The target was a bacterial plasmid stabilization protein.

Target sequence: MTYCFHPAAEAEYLECIAWYESKRPGLGFTYLAEFERVMAVVCESPRRYSVEKGPDVRRIGMKRFPYNVLYRETAGAVQVLAVSHHRRRPQYWLGRL

Starting minibinder: GLLRFIERFIERVGKVIKRARRHLDDPDVRRILKAAKEINEYHQELIRDLLREGGDLSGETRRRARRILRALKRKYRQVKFWLKRVERAQAQ

Folding the sequences together gives this model.
């Protein structure tokens, strides 16, 4: 199974990469590699992780970074709805459904 | 490694640009292009440093790095072009 981004989630993801690269060269690569590892697990078993909003929006944490990935399965693919810092207001991404 | 990471990013930016052409009025597209521009700038600096300081690089790795730098420069111009068009379309 493959994945795609909602445009707002892609903006969040790329802004995180730029932020981490601005702090230390190569840190954005570490962030991207962790994100890809998380997405590989999600794409193999999309229903394994906690439901954030029923019936189909789920959450998985990035272990090495203070971010959650919010996603849903649609049309046989995974759609990333948000790449959300732990301190963001819960469910701020609802307008992306 | 580093070179593969940058190659994958160049590919992602290509897809971003295709989407931007269809969605000039989307504020998320503006944010995406702005972030992509900044990341490209960092990648160009990393590649330039690698070529300057990498006296031990194999000929193959040096050629790969040069190809990547050229691709980054081309993509940078495209990102800048579309970012200006998006900004113009979203100005009031």
């Amino acid at each position: 199974m493959t994945y795609c981004f909602h445009p707002a989630a892609e903006a969040e993801y790329l802004e995180c990469i730029a932020w981490y690269e601005s702090k230390r060269p190569g840190l954005g690569f570490t962030y991207l590699a962790e994100f890809e590892r998380v997405m590989a697990v999600v794409c193999e078993s999309p229903r394994r992780y906690s439901v954030e909003k029923g019936p189909d929006v789920r959450r998985i944490g990035m272990k090495r970074f203070p971010y959650n990935v919010l996603y849903r399965e649609t049309a046989g693919a995974v759609q990333v709805l948000a790449v959300s810092h732990h301190r963001r207001r819960p469910q701020y991404w609802l307008g992306r459904l | 490694g580093l070179l593969r990471f940058i190659e994958r990013f160049i590919e992602r930016v290509g897809k971003v640009i295709k989407r931007a052409r269809r969605h000039l009025d989307d504020p998320d597209v503006r944010r995406i292009l702005k972030a992509a521009k900044e990341i490209n700038e960092y990648h160009q600096e990393l590649i330039r440093d690698l070529l300057r300081e990498g006296g031990d690089l194999s000929g193959e790795t040096r050629r790969r790095a040069r190809r990547i730098l050229r691709a980054l420069k081309r993509k940078y111009r495209q990102v800048k072009f579309w970012l200006k068009r998006v900004e113009r379309a979203q100005a009031q």

Every structure and binding outcome described here was computed rather than measured.

The first mutant, D28M, was predicted to bind far more weakly than the starting design, which remained the incumbent. Asp28, on binder helix 2, had rested against the target's Pro7 and Ala8. With methionine there, the binder could not be placed reliably, so no new contact explained the loss.

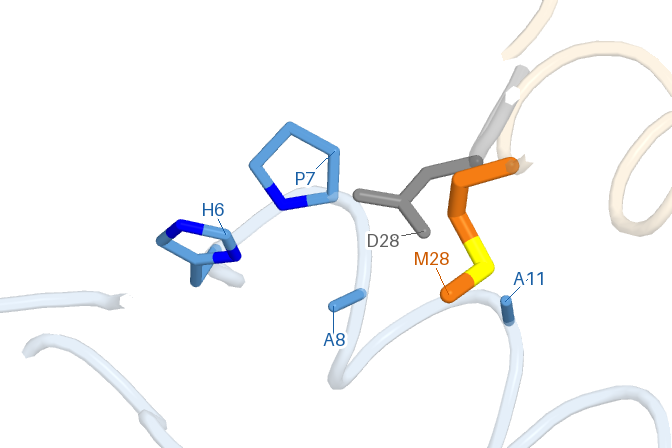
D28M overlaid on the incumbent's pose near target Pro7 and Ala8, with the old side chain gray, the new one orange and target residues blue. The close-ups each come from a single predicted structure, whose polar contacts are dashed; the text goes by what most predictions agree on, which may be fewer bonds.

I32R+E38F+L46F, all on helix 2, ranked far lower. The binder's Ile32 had sat among target Pro7, Glu10, Ala11 and Leu14, while its Glu38 and Leu46 only grazed the target. The mutant had no dependable pose. Arginine may have been too large for position 32, although the phenylalanines could have shared the blame.

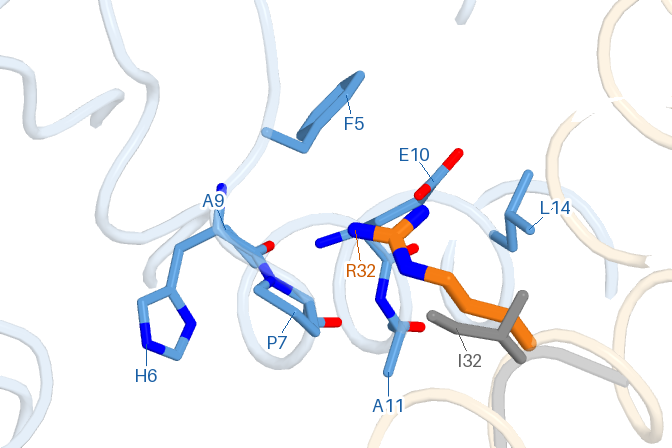
I32R overlaid on the incumbent's pose among target Pro7, Glu10, Ala11 and Leu14.

D28V was expected to hurt binding severely. A branched hydrocarbon replaced the carboxylate beside target Pro7 and Ala8, and the modelled complex became too uncertain to reveal why this mattered.

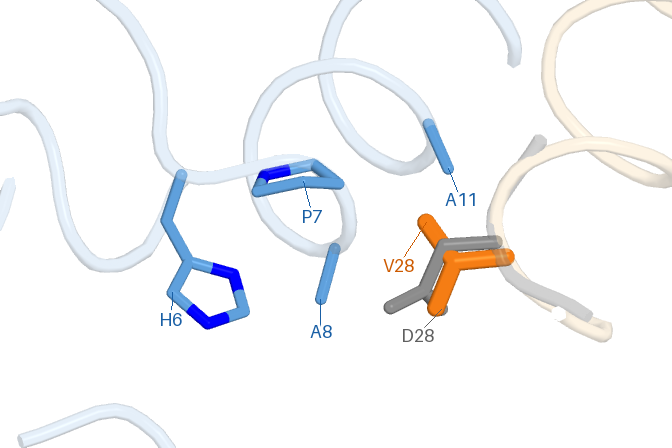
D28V overlaid on the incumbent's pose beside target His6, Pro7 and Ala8.

R8A, on helix 1, left predicted binding about the same. The binder's Arg8 had formed a salt bridge with target Glu36, whereas alanine made no lasting contact. That ion pair appeared dispensable, as salt bridges that compete with water often are. The substitution was not retained.

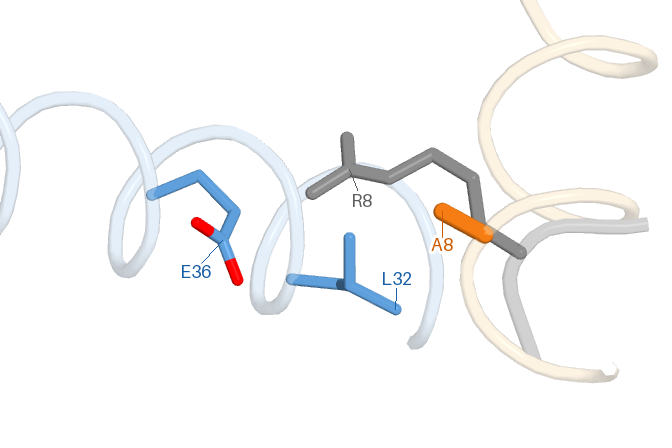
R8A near target Leu32 and Glu36.

R12W was predicted to weaken binding greatly. From helix 1, the binder's Arg12 had paired with the target's Glu10 and Glu36. Tryptophan offered these acids bulk without a countercharge, a plausible reason why no convincing complex emerged.

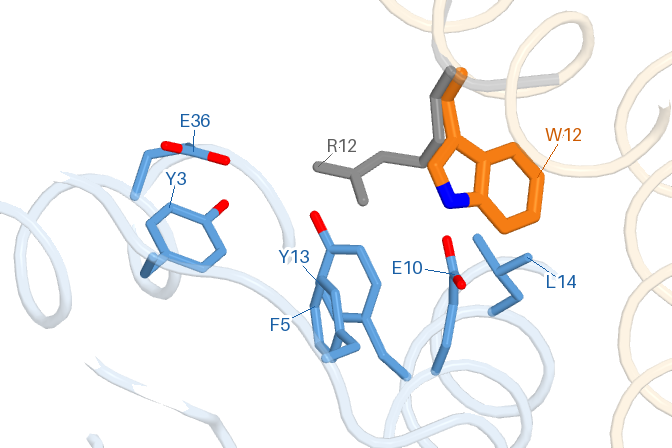
R12W overlaid on the incumbent's pose near target Phe5, Glu10 and Glu36.

The mutant F5V+I32N+A35N ranked far below the incumbent. The binder's Phe5 had lain against target Phe29 and Leu32, and its Ile32 and Ala35 had both met target Leu14. Polar amides may have suited that leucine poorly, but the new pose was uncertain and the substitutions could not be judged separately.

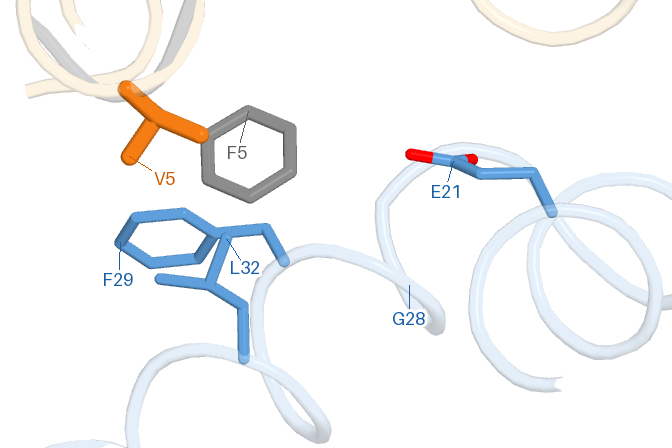
F5V overlaid on the incumbent's pose by target Phe29 and Leu32.

D28Y+E38L+I39V ranked level with the incumbent and was not adopted. Tyrosine preserved the contacts with target Pro7 and Ala8, leucine settled against target Ala18, and valine met target Leu14, Ile17 and Ala18 as isoleucine had. Elsewhere, binder Phe5 reached target Glu36, while binder Tyr42 lost target Ser22. Position 28 therefore did not strictly require an acid, at least in this company.

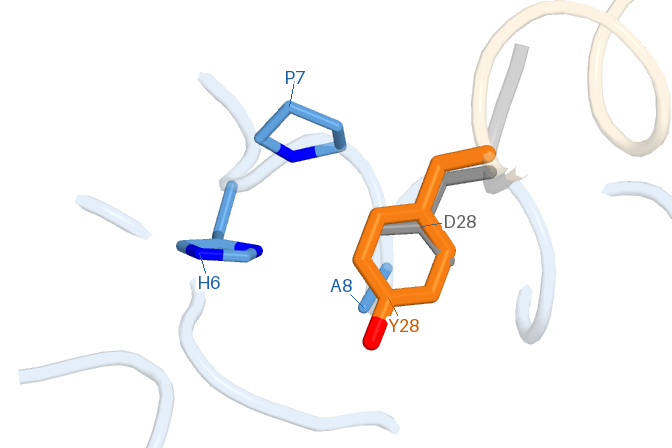
D28Y beside target His6, Pro7 and Ala8.

Much weaker binding was predicted for V16M+R19I+E38Q. On binder helix 1, Arg19 had formed a salt bridge with target Glu10, which binder Val16 just brushed. Removing that charge while enlarging its neighbor might account for the result, but no trustworthy pose was available to distinguish the substitutions.

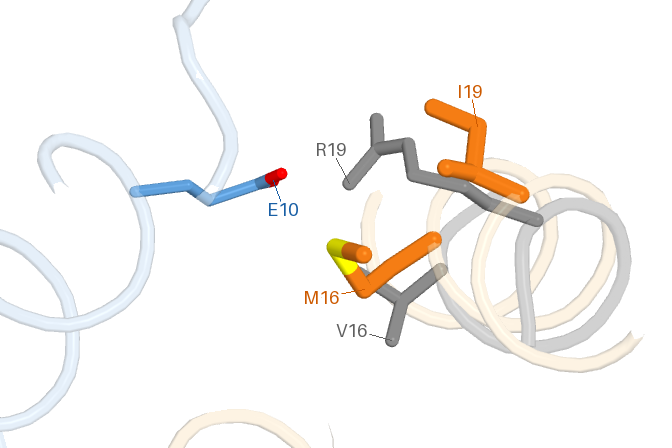
R19I and V16M overlaid on the incumbent's pose near target Glu10.

F5I+R12N+Y42T was also predicted to bind far worse. It removed the ring that met target Phe29 and Leu32, the charge that paired with target Glu10 and Glu36, and the ring lying on target Glu21 and Ser22. No reliable arrangement replaced them. The loss of binder Arg12 was a reasonable suspect, given R12W, but was not isolated here.

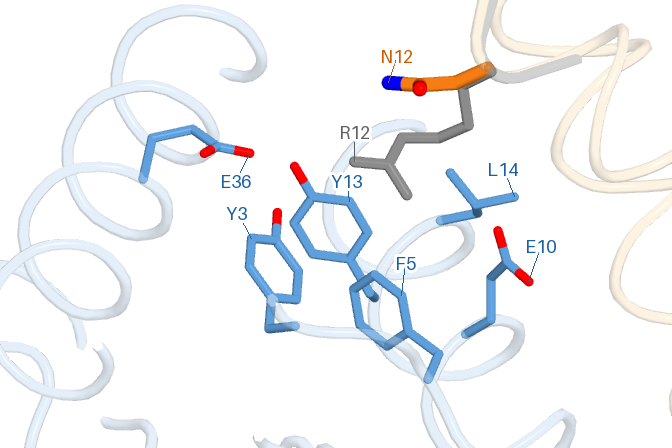
R12N overlaid on the incumbent's pose near target Phe5, Glu10 and Glu36.

With R12F+R19D+A35M, the design ranked far lower. Both binder arginines that had paired with target Glu10 were gone, one replaced by an acid that might repel it. Methionine also added bulk where alanine had fitted against target Leu14 and Glu15. Any of these changes could have left the binder without a well-defined position.

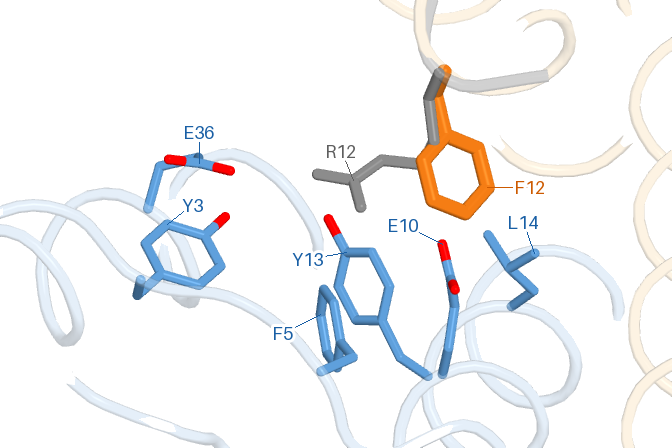
R12F overlaid on the incumbent's pose near target Glu10, Leu14 and Glu36.

R8A+V16G+R19P was expected to hurt binding. The salt bridges from binder Arg8 and Arg19 to target Glu36 and Glu10 disappeared, and glycine only skimmed the latter. Binder Phe9 gained contact with target Ile17, while binder Phe5 lost target Leu32. Since R8A alone had been neutral, the likelier causes were the missing Arg19 charge and the tendency of glycine and proline to destabilize helices.

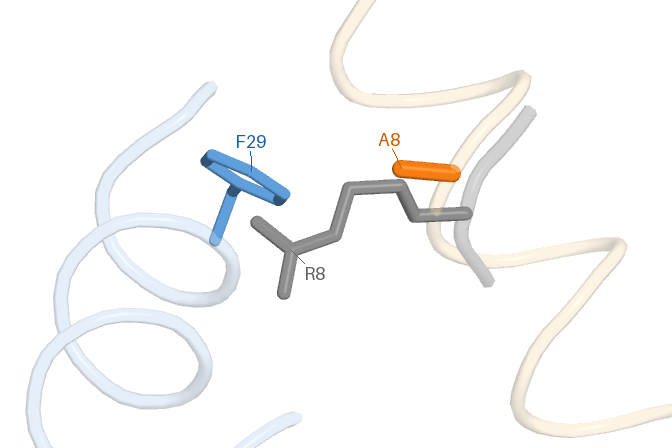
R8A with target Phe29, the old binder overlaid on the new pose.

I32S was predicted to bind far more tightly and became the incumbent. Isoleucine's packing against target Pro7, Glu10, Ala11 and Leu14 gave way to a hydrogen bond from serine to the backbone of target Ala11. Binder Arg12 lost its salt bridge to target Glu36 but now lay against target Phe5 and Glu10, and binder Val16 also closed on that Glu10. The small hydroxyl side chain may thus have supplied a directional bond while letting helix 1 seat more snugly.

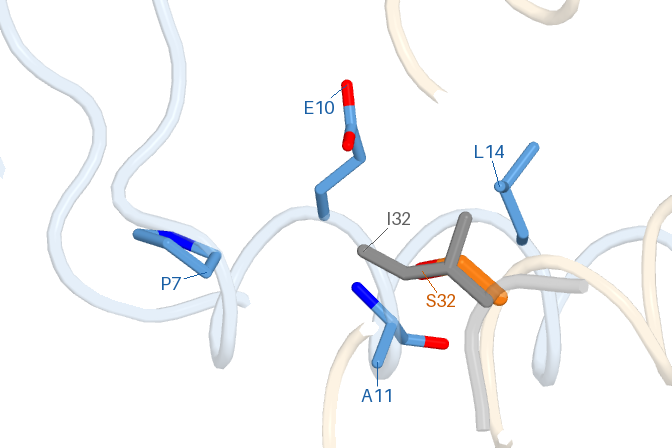
I32S among target Pro7, Glu10, Ala11 and Leu14.

R31N, made with Ser32 in place, was predicted to weaken binding sharply. Arg31, on binder helix 2, had stretched along target Ala11 and Glu15 and formed a salt bridge with the latter. Asparagine scarcely reached either, suggesting that the position needed length, positive charge or both.

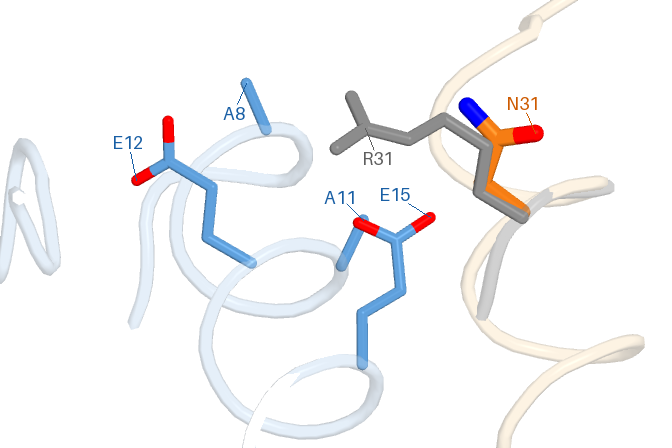
R31N near target Ala11 and Glu15.

F5A+I6V+H43A was expected to help binding, and all three substitutions joined Ser32 in the incumbent. Each smaller side chain still touched target Phe29, although binder position 5 gave up target Leu32 and Ala33. The binder's Phe9 and Ile39 now reached that same ring, and its Arg19 gained a hydrogen bond to the backbone of target Phe5. Trimming both helices may have allowed a closer fit, but no single substitution could be credited.

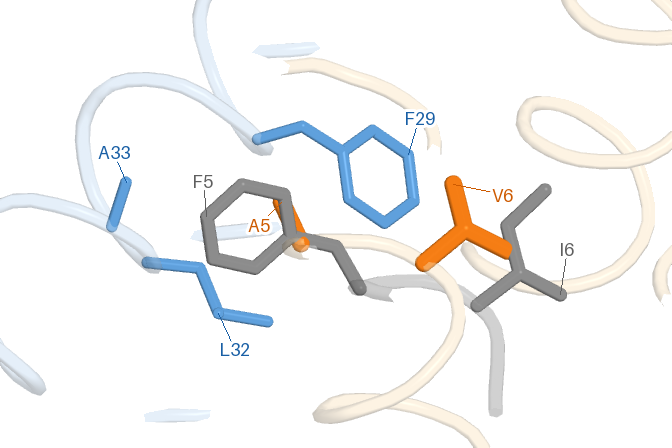
F5A and I6V near target Phe29, Leu32 and Ala33.

A5M+R8Y+D28G made no appreciable difference to predicted binding. Methionine recovered contact with target Leu32 and Ala33, and tyrosine exchanged the salt bridge to target Glu36 for packing against it and Leu32. Glycine made only glancing contact with target Pro7 and Ala11. Gains and losses may have cancelled, or each may have been small, and the incumbent stood.

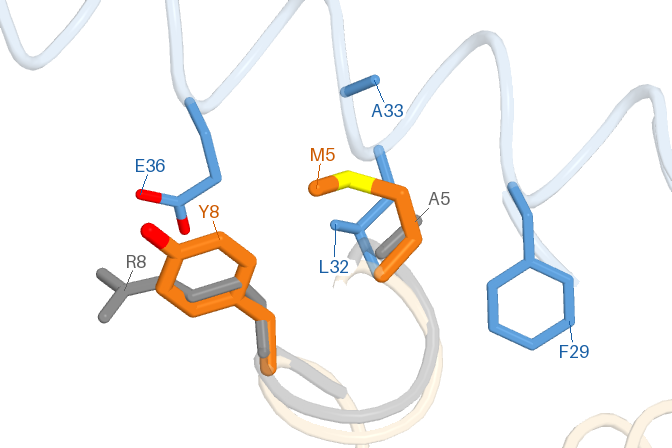
A5M and R8Y near target Phe29, Leu32, Ala33 and Glu36.

R8A, tried on the newer incumbent, again ranked about the same and was not kept. The salt bridge to target Glu36 gave way to a faint touch on that residue and target Leu32, reinforcing the inference that this ion pair contributed little.

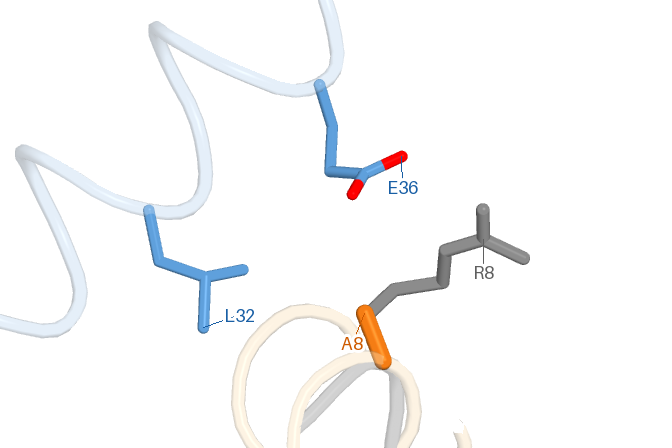
R8A beside target Leu32 and Glu36.

D26G was expected neither to help nor to hurt, and the incumbent was unchanged. Asp26, in a binder loop, had only brushed target Pro7, and glycine made no persistent contact. There was apparently little to lose at this edge of the interface.

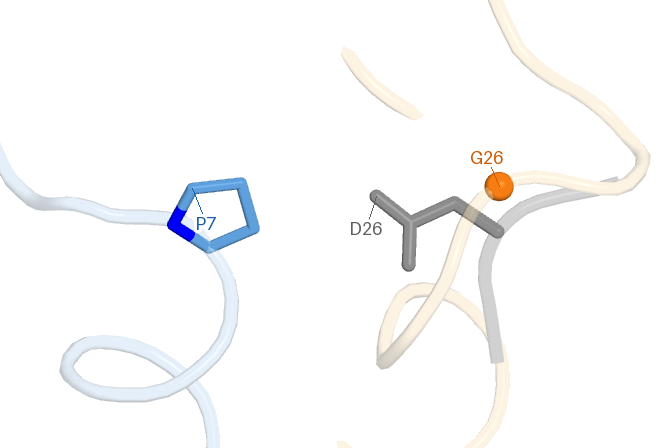
D26G near target Pro7.

The best design overall carried F5A+I6V+I32S+H43A. It was predicted to bind far better than the starting design, with a confidently modelled interface.

Final sequence: GLLRAVERFIERVGKVIKRARRHLDDPDVRRSLKAAKEINEYAQELIRDLLREGGDLSGETRRRARRILRALKRKYRQVKFWLKRVERAQAQ

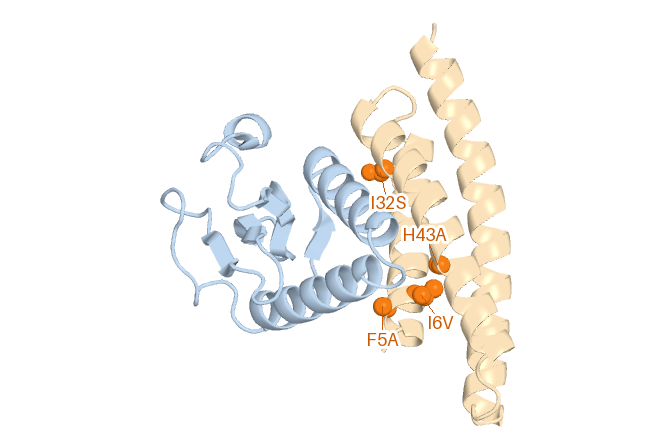
The whole final complex, with the target pale blue, the binder pale orange and side chains that differ from the start as orange spheres.

The predictions favored a binder that offered positive charge to particular target acids: Arg12 and Arg19 for target Glu10, and Arg31 for target Glu15. Single substitutions supported the binder's Arg12 and Arg31, whereas its Arg19 was changed only in combinations. At binder position 32, they strongly preferred a small serine, hydrogen-bonded to the target backbone, over isoleucine.

The favored nonpolar surface placed the binder's Ala35 and Ile39 against target Leu14, and gathered its Leu2, Ala5, Val6, Phe9, Ile39, Ala43 and Leu46 around target Phe29. Smaller side chains at binder positions 5, 6 and 43 were preferred as a set, and binder Tyr42 covered target Glu21 and Ser22. The binder's Arg8 and Asp26 appeared dispensable, while its Asp28 was safest left alone, since replacements were tolerated only alongside other substitutions. The predictions argued against removing the arginines facing target Glu10 and Glu15 and, less certainly, against bulky residues at binder positions 32 and 35 or helix breakers in helix 1.